A nanobody at the lysine-rich face of a bacterial glutathione peroxidase

How does a small antibody domain grip a surface that is both greasy and strongly positive? The target is glutathione peroxidase from Methylobacteriaceae, possibly one domain of it, and the binder is a nanobody. Every structure and every outcome below is computed; none has been tested at the bench.

Target: MSDQLPDRLSVNPNSPFYDEAVLARGVGVRFKGVEKNNVEEYCVSEGWVRLSAGKTLDRAGNPMTVKLKGPVEPYFREAPEA

Starting binder: QVQLQESGGGLVQAGGSLRLSCAASGTTSLIEFMGWYRQAPGKERELVAGITDDGRPVYADSVKSRFTISRDNAKNTVYLQMNSLKPEDTAVYYCAALTEEDTNFDYWGQGTQVTVSS

Predicted complex (target, then binder):
Amino acid sequence: MSDQLPDRLSVNPNSPFYDEAVLARGVGVRFKGVEKNNVEEYCVSEGWVRLSAGKTLDRAGNPMTVKLKGPVEPYFREAPEA
Amino acid sequence: QVQLQESGGGLVQAGGSLRLSCAASGTTSLIEFMGWYRQAPGKERELVAGITDDGRPVYADSVKSRFTISRDNAKNTVYLQMNSLKPEDTAVYYCAALTEEDTNFDYWGQGTQVTVSS
Repeated sequence: MSDQLPDRLSVNPNSPFYDEAVLARGVGVRFKGVEKNNVEEYCVSEGWVRLSAGKTLDRAGNPMTVKLKGPVEPYFREAPEA
Repeated sequence: QVQLQESGGGLVQAGGSLRLSCAASGTTSLIEFMGWYRQAPGKERELVAGITDDGRPVYADSVKSRFTISRDNAKNTVYLQMNSLKPEDTAVYYCAALTEEDTNFDYWGQGTQVTVSS
């Protein structure tokens, strides 16, 4: 049972930072102390999040994201079927 | 809570131009992102253009080179210059803002209609 979140995590299966087992636990992210609930990717050590900006896709079919810089605190939510 | 006031919509012939404005008020929080979304009949709302607090614009591919987003920090206002308008640009355009206090894009303007006739 892992109680630690990775430094960097992406929900995009095409990313090298995708981790299905971690994501299945339910991951929340606080950015500057406020939960953001549309996070595509975060990095704690570099201090940023990438937020999904709606359903708009780029030419590769990936969601358009907005990168915001600041303190990042990921955490595990309760199990999804709780 | 943030309040957003759009203006500048209307009816225009294809090939014409419009300039949309969105003024943000009711907050002293940093606005991390301001942008324009649109929703055409039968389609989902889509991002058209936006600009972050570090000044980086983003554009949907369908409007790139035709639309320009800009920001007037003195007025806390963003503008969308829309050139070479096409009937496919017909939609309700919504301003959206994300402050550092927001969990998601939950605040939208009332919307302004843009209608492009052929």

Residues are numbered sequentially along each chain, not by an antibody scheme.

The target's site mixes Lys32, Lys36, Lys67, Lys69 and Arg59 with greasy Phe31, Leu51, Val66 and Leu68, beside a polar loop at Asn37 and Asn38. A binder has to answer the charge, cover the grease and satisfy the loop's backbone. In the starting model, binder Glu32 forms salt bridges with the target's Lys32 and Lys36, and binder Glu100 forms another with Lys32. Binder Phe33 packs against Val66, while framework residues Tyr37 and Leu47 cover Ala53. The third loop (CDR3) runs along the target's Lys36 to Asn38. This starting design is the first baseline.

Q: One candidate makes two CDR3 changes, aspartate 102 to glutamate and phenylalanine 105 to alanine. Asp102 makes a backbone hydrogen bond to the target's Lys36, and Phe105 lightly touches Asn38, Ser52 and Ala53. I'm deciding whether to order it. Does it bind better or worse than the baseline?

A: Much worse; binding is predicted to drop sharply, and the baseline stays. The model finds no reliable placement for either new residue. Alanine gives up most of phenylalanine's bulk, which may be part of the cost, but the two changes can't be separated.

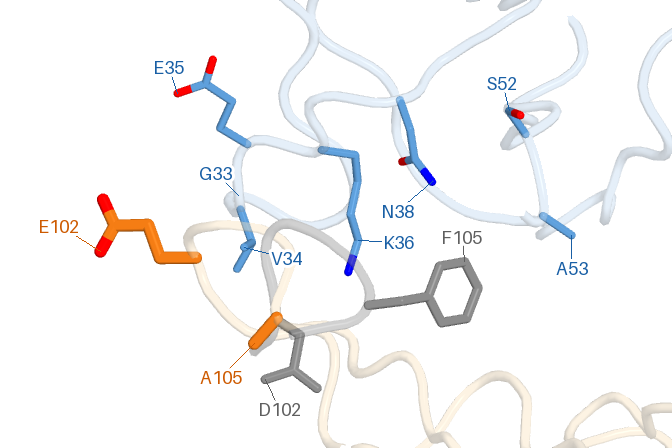
Aspartate 102 to glutamate and phenylalanine 105 to alanine, laid onto the earlier design's pose, with old side chains gray, new ones orange and target residues, including Lys36, Asn38 and Ala53, blue. The close-ups each come from a single predicted structure, whose polar contacts are dashed; the text counts only contacts that most of the models share.

Q: Next come glutamate 32 to lysine in CDR1 and threonine 103 to aspartate in CDR3. Glu32 bridges the target's Lys32 and Lys36 and packs on Leu68; Thr103 pairs backbone to backbone with Asn37. Is the predicted binding stronger or weaker?

A: Weaker, by a large margin, so the baseline is unchanged. Neither new residue is placed with confidence. Lysine 32 would bring positive charge to a patch of lysines, so repulsion is a likely contributor.

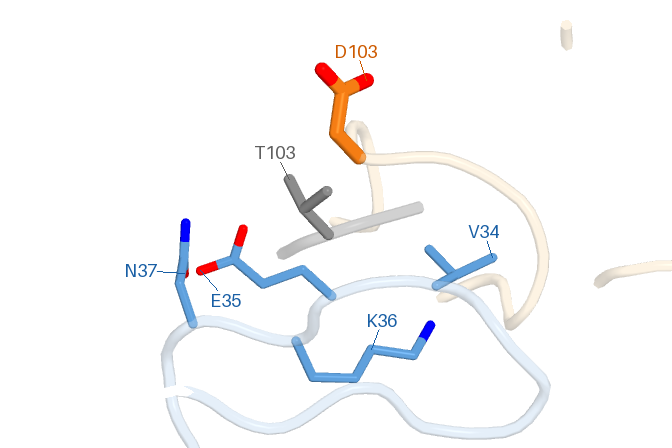
Threonine 103 to aspartate, laid onto the earlier design's pose, near the target's Val34, Glu35, Lys36 and Asn37.

Q: What happens to affinity for the target when glutamate 100 becomes phenylalanine and aspartate 102 becomes glutamate? Both sit in CDR3. Glu100 forms a salt bridge with the target's Lys32, and Asp102 makes its backbone hydrogen bond to Lys36.

A: Affinity is predicted to fall, and the baseline stands. Again the new residues have no dependable pose. Phenylalanine has no charge to offer Lys32, which probably hurts, though glutamate 102 may share the blame.

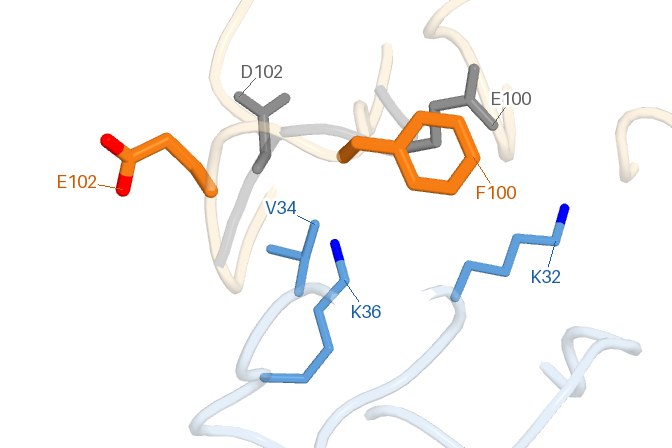
Glutamate 100 to phenylalanine and aspartate 102 to glutamate, near the target's Lys32, Val34 and Lys36.

Q: Now aspartate 102 becomes arginine and threonine 103 becomes serine. Asp102 bonds to the target's Lys36 through its backbone, and Thr103 pairs with Asn37 the same way. Does the binder hold on any differently?

A: Yes, it is predicted to hold on better, and both changes enter the baseline. Arg102 keeps the backbone bond to Lys36. Ser103 keeps the pairing with Asn37, and its side chain adds a hydrogen bond to the backbone of Glu35. Binder Glu100 also gains a backbone bond to Lys36. Serine's smaller size may help it fit here; the contacts don't show what arginine contributes.

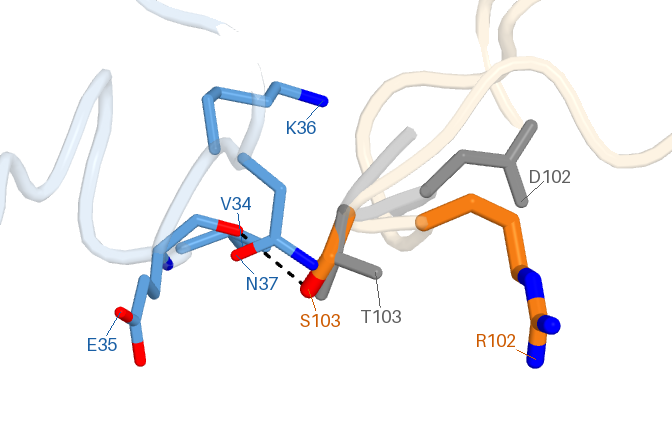
Threonine 103 to serine and aspartate 102 to arginine, near the target's Val34, Glu35, Lys36 and Asn37.

Q: Consider phenylalanine 33 to tyrosine in CDR1 with valine 58 to isoleucine in CDR2. Phe33 packs on the target's Val66, and Val58 grazes Met64, Thr65 and Val66. Is this candidate an improvement or a regression?

A: An improvement, by prediction, and it becomes the baseline. Tyr33 still packs on Val66, and Ile58 lightly meets Ala53, Thr65 and Val66. Both changes keep the character of the old residue, aromatic in one case and greasy in the other, but such similar contacts don't explain the gain.

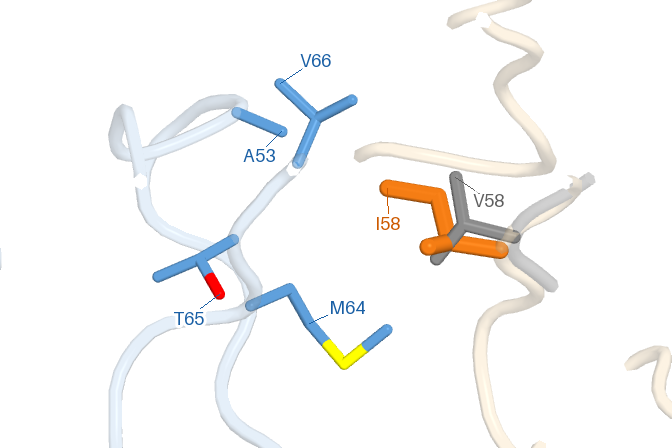
Valine 58 to isoleucine, near the target's Ala53, Met64, Thr65 and Val66.

Q: Three changes arrive together: tyrosine 33 to leucine, isoleucine 58 to threonine and arginine 102 to tyrosine. Tyr33 packs on the target's Val66, Ile58 brushes Ala53, Thr65 and Val66, and Arg102 holds Lys36 through its backbone. Better or worse than the baseline?

A: Far worse, according to the prediction; the baseline remains. None of the three is confidently placed. Leucine lacks tyrosine's ring and threonine is more polar than isoleucine, so poorer cover of the greasy patch is a reasonable guess.

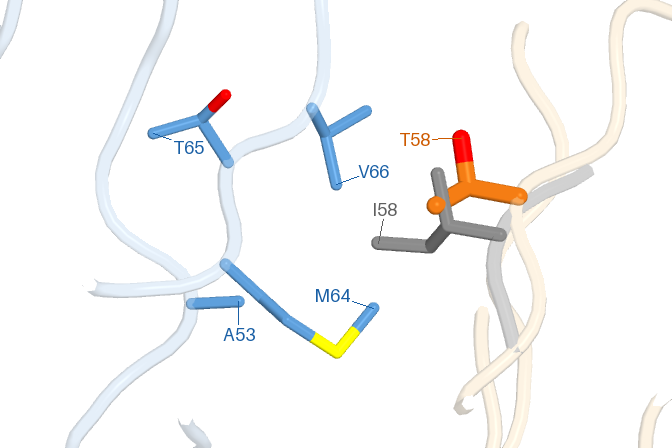
Isoleucine 58 to threonine, near the target's Ala53, Met64, Thr65 and Val66.

Q: Leucine 30 in CDR1 becomes serine, and asparagine 104 in CDR3 becomes aspartate. Leu30 only grazes the target's Lys32; Asn104 hydrogen-bonds to Asn37 and packs on it. Which word fits the predicted binding, stronger or weaker?

A: Neither; it comes out about equal, and the baseline is kept. Ser30 has no lasting contact. Asp104 bonds to both Asn37 and Asn38 and still packs on Asn37, while binder Glu32 loses its salt bridge with Lys32. The extra polar contact may offset that loss.

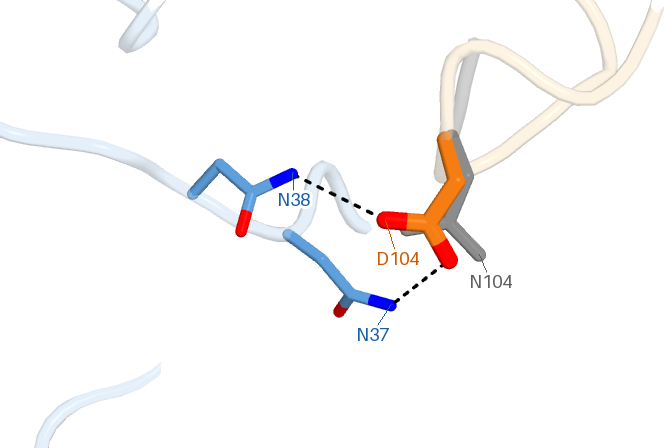
Asparagine 104 to aspartate, near the target's Asn37 and Asn38.

Q: What happens to affinity when tyrosine 59 in CDR2 becomes phenylalanine and leucine 98 in CDR3 becomes serine? Tyr59 lightly touches the target's Met64, and Leu98 lies close to Lys36, Leu51 and Leu68.

A: Affinity is predicted to fall steeply, so the baseline holds. Phe59 touches Met64 much as before, but Ser98 is left near Lys36 alone. Binder Arg56 no longer packs on Lys69, nor Asp61 on Arg59, and Glu100 loses its backbone bond to Lys36. Small, polar serine is probably a poor stand-in for leucine beside two target leucines.

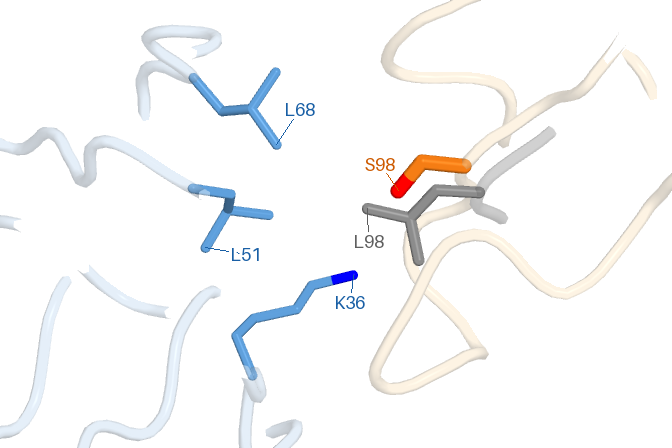
Leucine 98 to serine, near the target's Lys36, Leu51 and Leu68.

Q: Three CDR3 changes follow: glutamate 101 to tyrosine, serine 103 to asparagine and phenylalanine 105 to leucine. Glu101 grazes the target's Val34, Ser103 bonds to the backbone of Glu35 and pairs with Asn37, and Phe105 packs on Ala53. Does the binder hold on any differently?

A: Yes, it is expected to lose hold, and the baseline stays. Tyr101 now packs on Val34, and Asn103 packs on Lys36 and Asn37, with hydrogen bonds to Asn37 and Asn38. The serine's bonds are gone, however, binder Asn104 loses Asn37, and Leu105 only skims Ala53. Asparagine's larger size may disturb the loop.

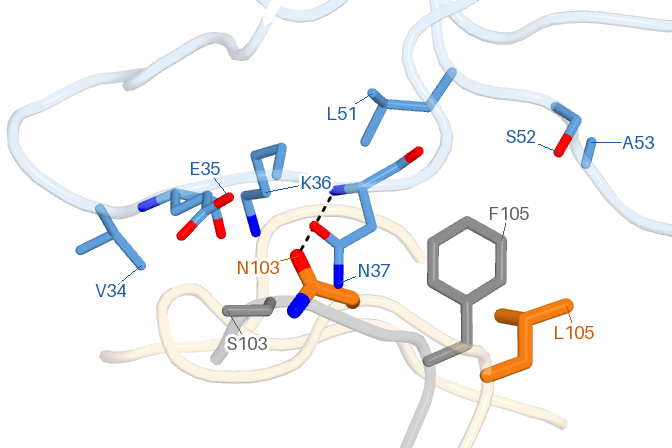
Serine 103 to asparagine and phenylalanine 105 to leucine, near target residues including Glu35, Asn37 and Ala53.

Q: Arginine 102 becomes serine, asparagine 104 aspartate and aspartate 106 alanine. Arg102 makes a backbone bond to the target's Lys36, Asn104 bonds to and packs on Asn37, and Asp106 has no lasting contact. Improvement or regression?

A: Neither; the prediction puts it on par, and the baseline is not replaced. Ser102 and Asp104 repeat the old contacts, and Ala106 touches nothing steadily. Aspartate is close to asparagine in size and also polar, which fits the unchanged result.

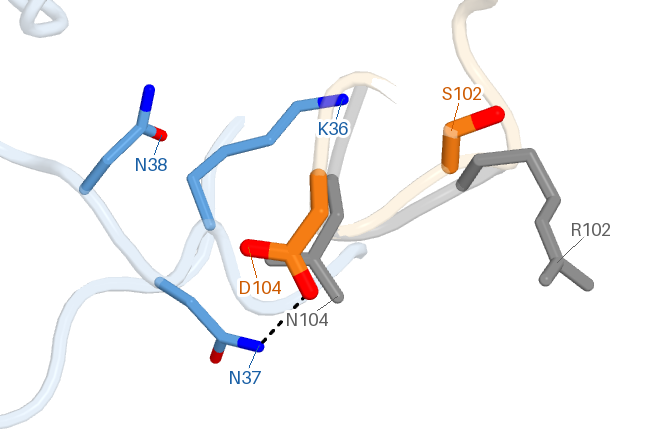
Arginine 102 to serine and asparagine 104 to aspartate, near the target's Lys36, Asn37 and Asn38.

Q: Suppose the order is leucine 30 to serine, arginine 102 to serine and asparagine 104 to aspartate. Leu30 brushes the target's Lys32, Arg102 bonds to Lys36 by its backbone, and Asn104 holds Asn37. Would it bind better or worse?

A: About the same, as far as the model can tell, so the baseline carries on. Ser30 makes no steady contact, Ser102 and Asp104 keep theirs, and binder Glu100 now packs on Lys32. Leu30 had little contact to lose, which may be why its removal costs little.

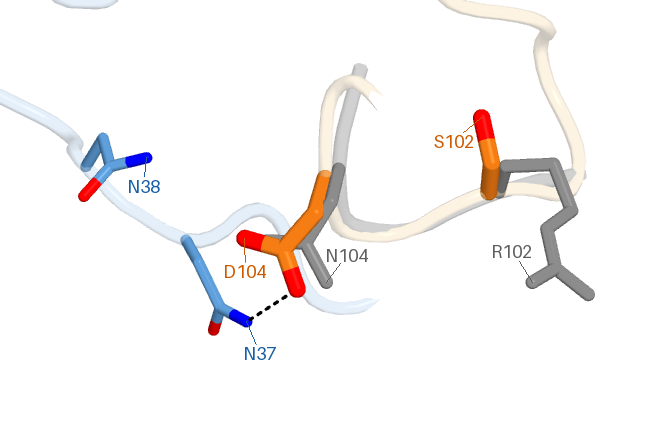
Arginine 102 to serine and asparagine 104 to aspartate, near the target's Asn37 and Asn38.

Q: Glutamate 32 becomes isoleucine, tyrosine 33 lysine and arginine 102 histidine. Glu32 bridges the target's Lys32 and Lys36 and packs on Phe31 and Leu68; Tyr33 packs on Val66; Arg102 has its backbone bond to Lys36. Is predicted binding stronger or weaker?

A: Weaker, and very much so; the baseline survives. No new residue has a trustworthy position. The candidate removes a negative charge and adds a positive one near the target's lysines, a likely handicap.

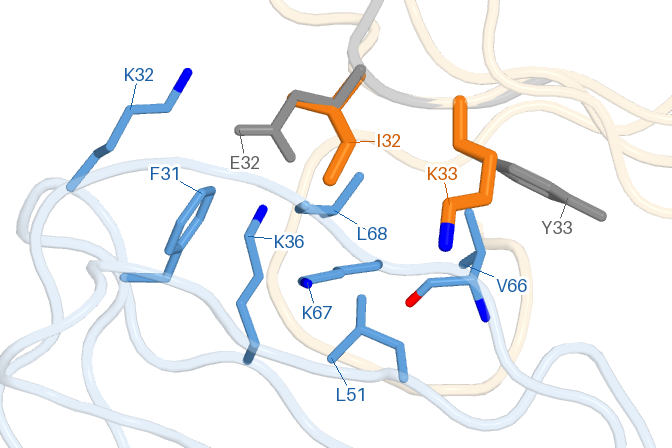
Glutamate 32 to isoleucine and tyrosine 33 to lysine, laid onto the earlier design's pose, near target residues including Lys32, Lys36, Val66 and Leu68.

Q: What happens to affinity with arginine 102 to serine, asparagine 104 to aspartate and phenylalanine 105 to leucine? Arg102 bonds to the target's Lys36 by its backbone, Asn104 bonds to and packs on Asn37, and Phe105 packs on Ala53.

A: Affinity is predicted to rise, and all three changes join the baseline. Ser102 and Asp104 keep their contacts. Leu105 has no steady one, but binder Leu47 now packs on Ala53 and Glu100 on Lys32, while Arg56 stops packing on Lys69. Serine 102 and aspartate 104 also appear in candidates that only drew level, so leucine 105 may matter, though no candidate tests it alone.

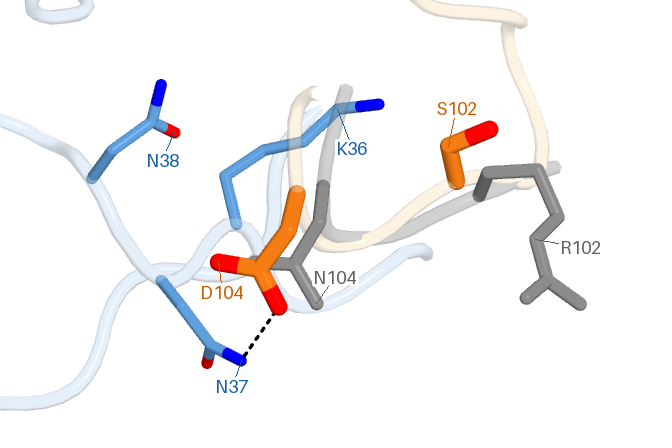
Arginine 102 to serine and asparagine 104 to aspartate, near the target's Lys36, Asn37 and Asn38.

Q: Three CDR1 changes come next: leucine 30 to serine, glutamate 32 to leucine and tyrosine 33 to phenylalanine. Leu30 grazes the target's Lys32, Glu32 bridges Lys32 and Lys36 and packs on Leu68, and Tyr33 packs on Val66. Does the hold change?

A: Not really; it is predicted to stay the same, and the baseline is retained. Ser30 has no steady contact, Leu32 packs on Phe31 and Leu68, and Phe33 stays on Val66. Binder Leu47 loses its packing on Ala53 and Thr56. Greasy contact from leucine 32 may make up for the missing salt bridges.

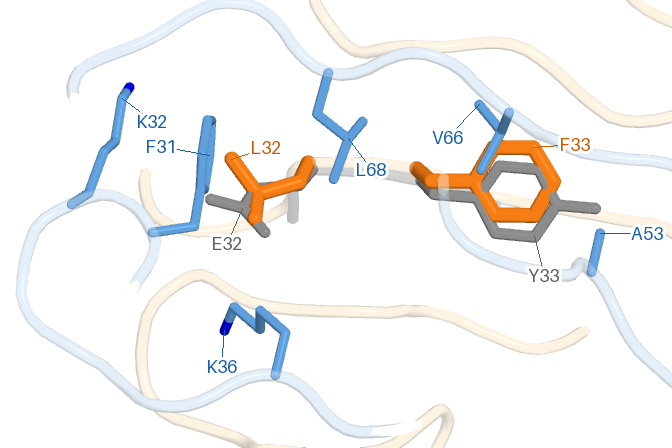
Glutamate 32 to leucine and tyrosine 33 to phenylalanine, near target residues including Phe31, Lys32, Lys36, Val66 and Leu68.

Q: Leucine 30 becomes aspartate and glutamate 101 becomes tyrosine. Leu30 skims the target's Lys32, and Glu101 skims Val34. Is this an improvement or a regression?

A: A regression, by prediction, and the baseline is untouched. Asp30 finds no steady partner, and Tyr101 meets Val34 only lightly. Binder Glu32 gains packing on Phe31, but Leu47 leaves Ala53 and Glu100 loses its salt bridge with Lys32. That lost charge pairing is a plausible cost.

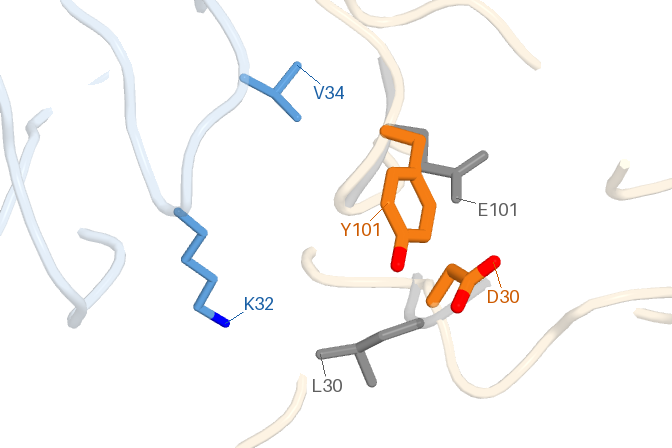
Glutamate 101 to tyrosine and leucine 30 to aspartate, near the target's Lys32 and Val34.

Q: Isoleucine 58 becomes methionine and leucine 98 becomes asparagine. Ile58 lightly touches the target's Ala53, Thr65 and Val66; Leu98 lies near Lys36, Leu51 and Leu68. Better or worse, if I order it?

A: Worse; binding is predicted to drop, and the baseline stays in place. Met58 packs on Met64, Thr65 and Val66, and Asn98 keeps its light contacts. Binder Asp104 shifts from Asn37 to Asn38, and Leu47 leaves Ala53. Polar asparagine probably suits the neighboring target leucines less well than leucine does.

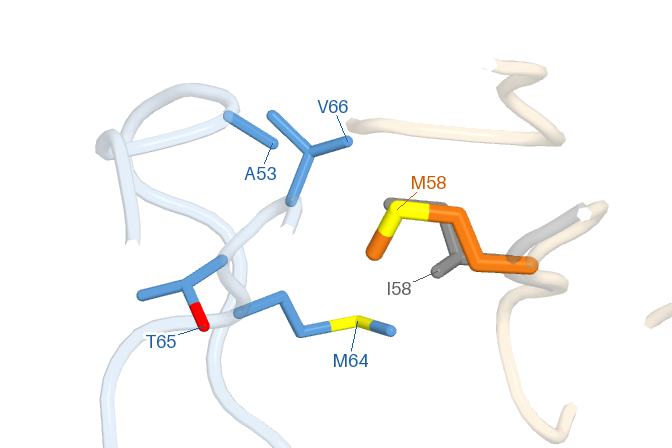
Isoleucine 58 to methionine, near the target's Ala53, Met64, Thr65 and Val66.

The best design overall is therefore the one carrying tyrosine 33, isoleucine 58, serine 102, serine 103, aspartate 104 and leucine 105. It is predicted to be far better than the start, with moderate confidence in its interface.

Final binder: QVQLQESGGGLVQAGGSLRLSCAASGTTSLIEYMGWYRQAPGKERELVAGITDDGRPIYADSVKSRFTISRDNAKNTVYLQMNSLKPEDTAVYYCAALTEESSDLDYWGQGTQVTVSS

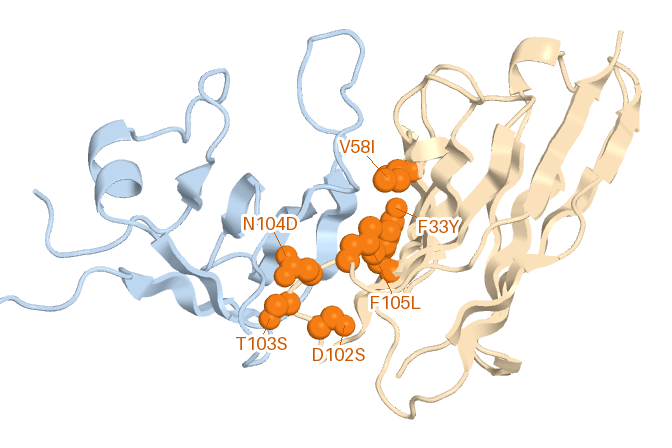
The whole final complex, target pale blue and binder pale orange, with the side chains that differ from the start shown as orange spheres.

What does this target want from a binder? Every candidate combined changes, so these lessons are what the predictions favor, not proof for any single residue.

Acids suit the lysines. Glu32 and Glu100 answer the target's Lys32, and Glu32 also reaches Lys36. Lysine or isoleucine at 32 appears only in large predicted losses, while leucine 32 held level, so grease can sometimes stand in for charge. Phenylalanine at 100 came with a loss.

Position 33 favors an aromatic ring against Val66: tyrosine and phenylalanine both work, while leucine and lysine appear only in badly ranked company. At 58, isoleucine is favored over threonine and methionine. At 98, leucine is the safer choice, since both polar replacements accompanied losses.

In CDR3, position 103 favors small serine, which reaches the backbone of Glu35 and pairs with Asn37; aspartate and asparagine there came with losses. Position 102 meets Lys36 through its backbone, and serine or arginine keeps that bond; glutamate, tyrosine and histidine appear only in losing combinations. Position 104 accepts asparagine or aspartate beside Asn37. Leucine at 105 has a mixed record, and alanine there came with a large loss.

Positions 30 and 106 seem to matter little: serine 30 and alanine 106 appear in candidates that held level. Tyrosine at 101 is best avoided, having come with a loss both times. Above all, avoid adding positive charge beside the target's lysines or putting polar side chains against its greasy patch.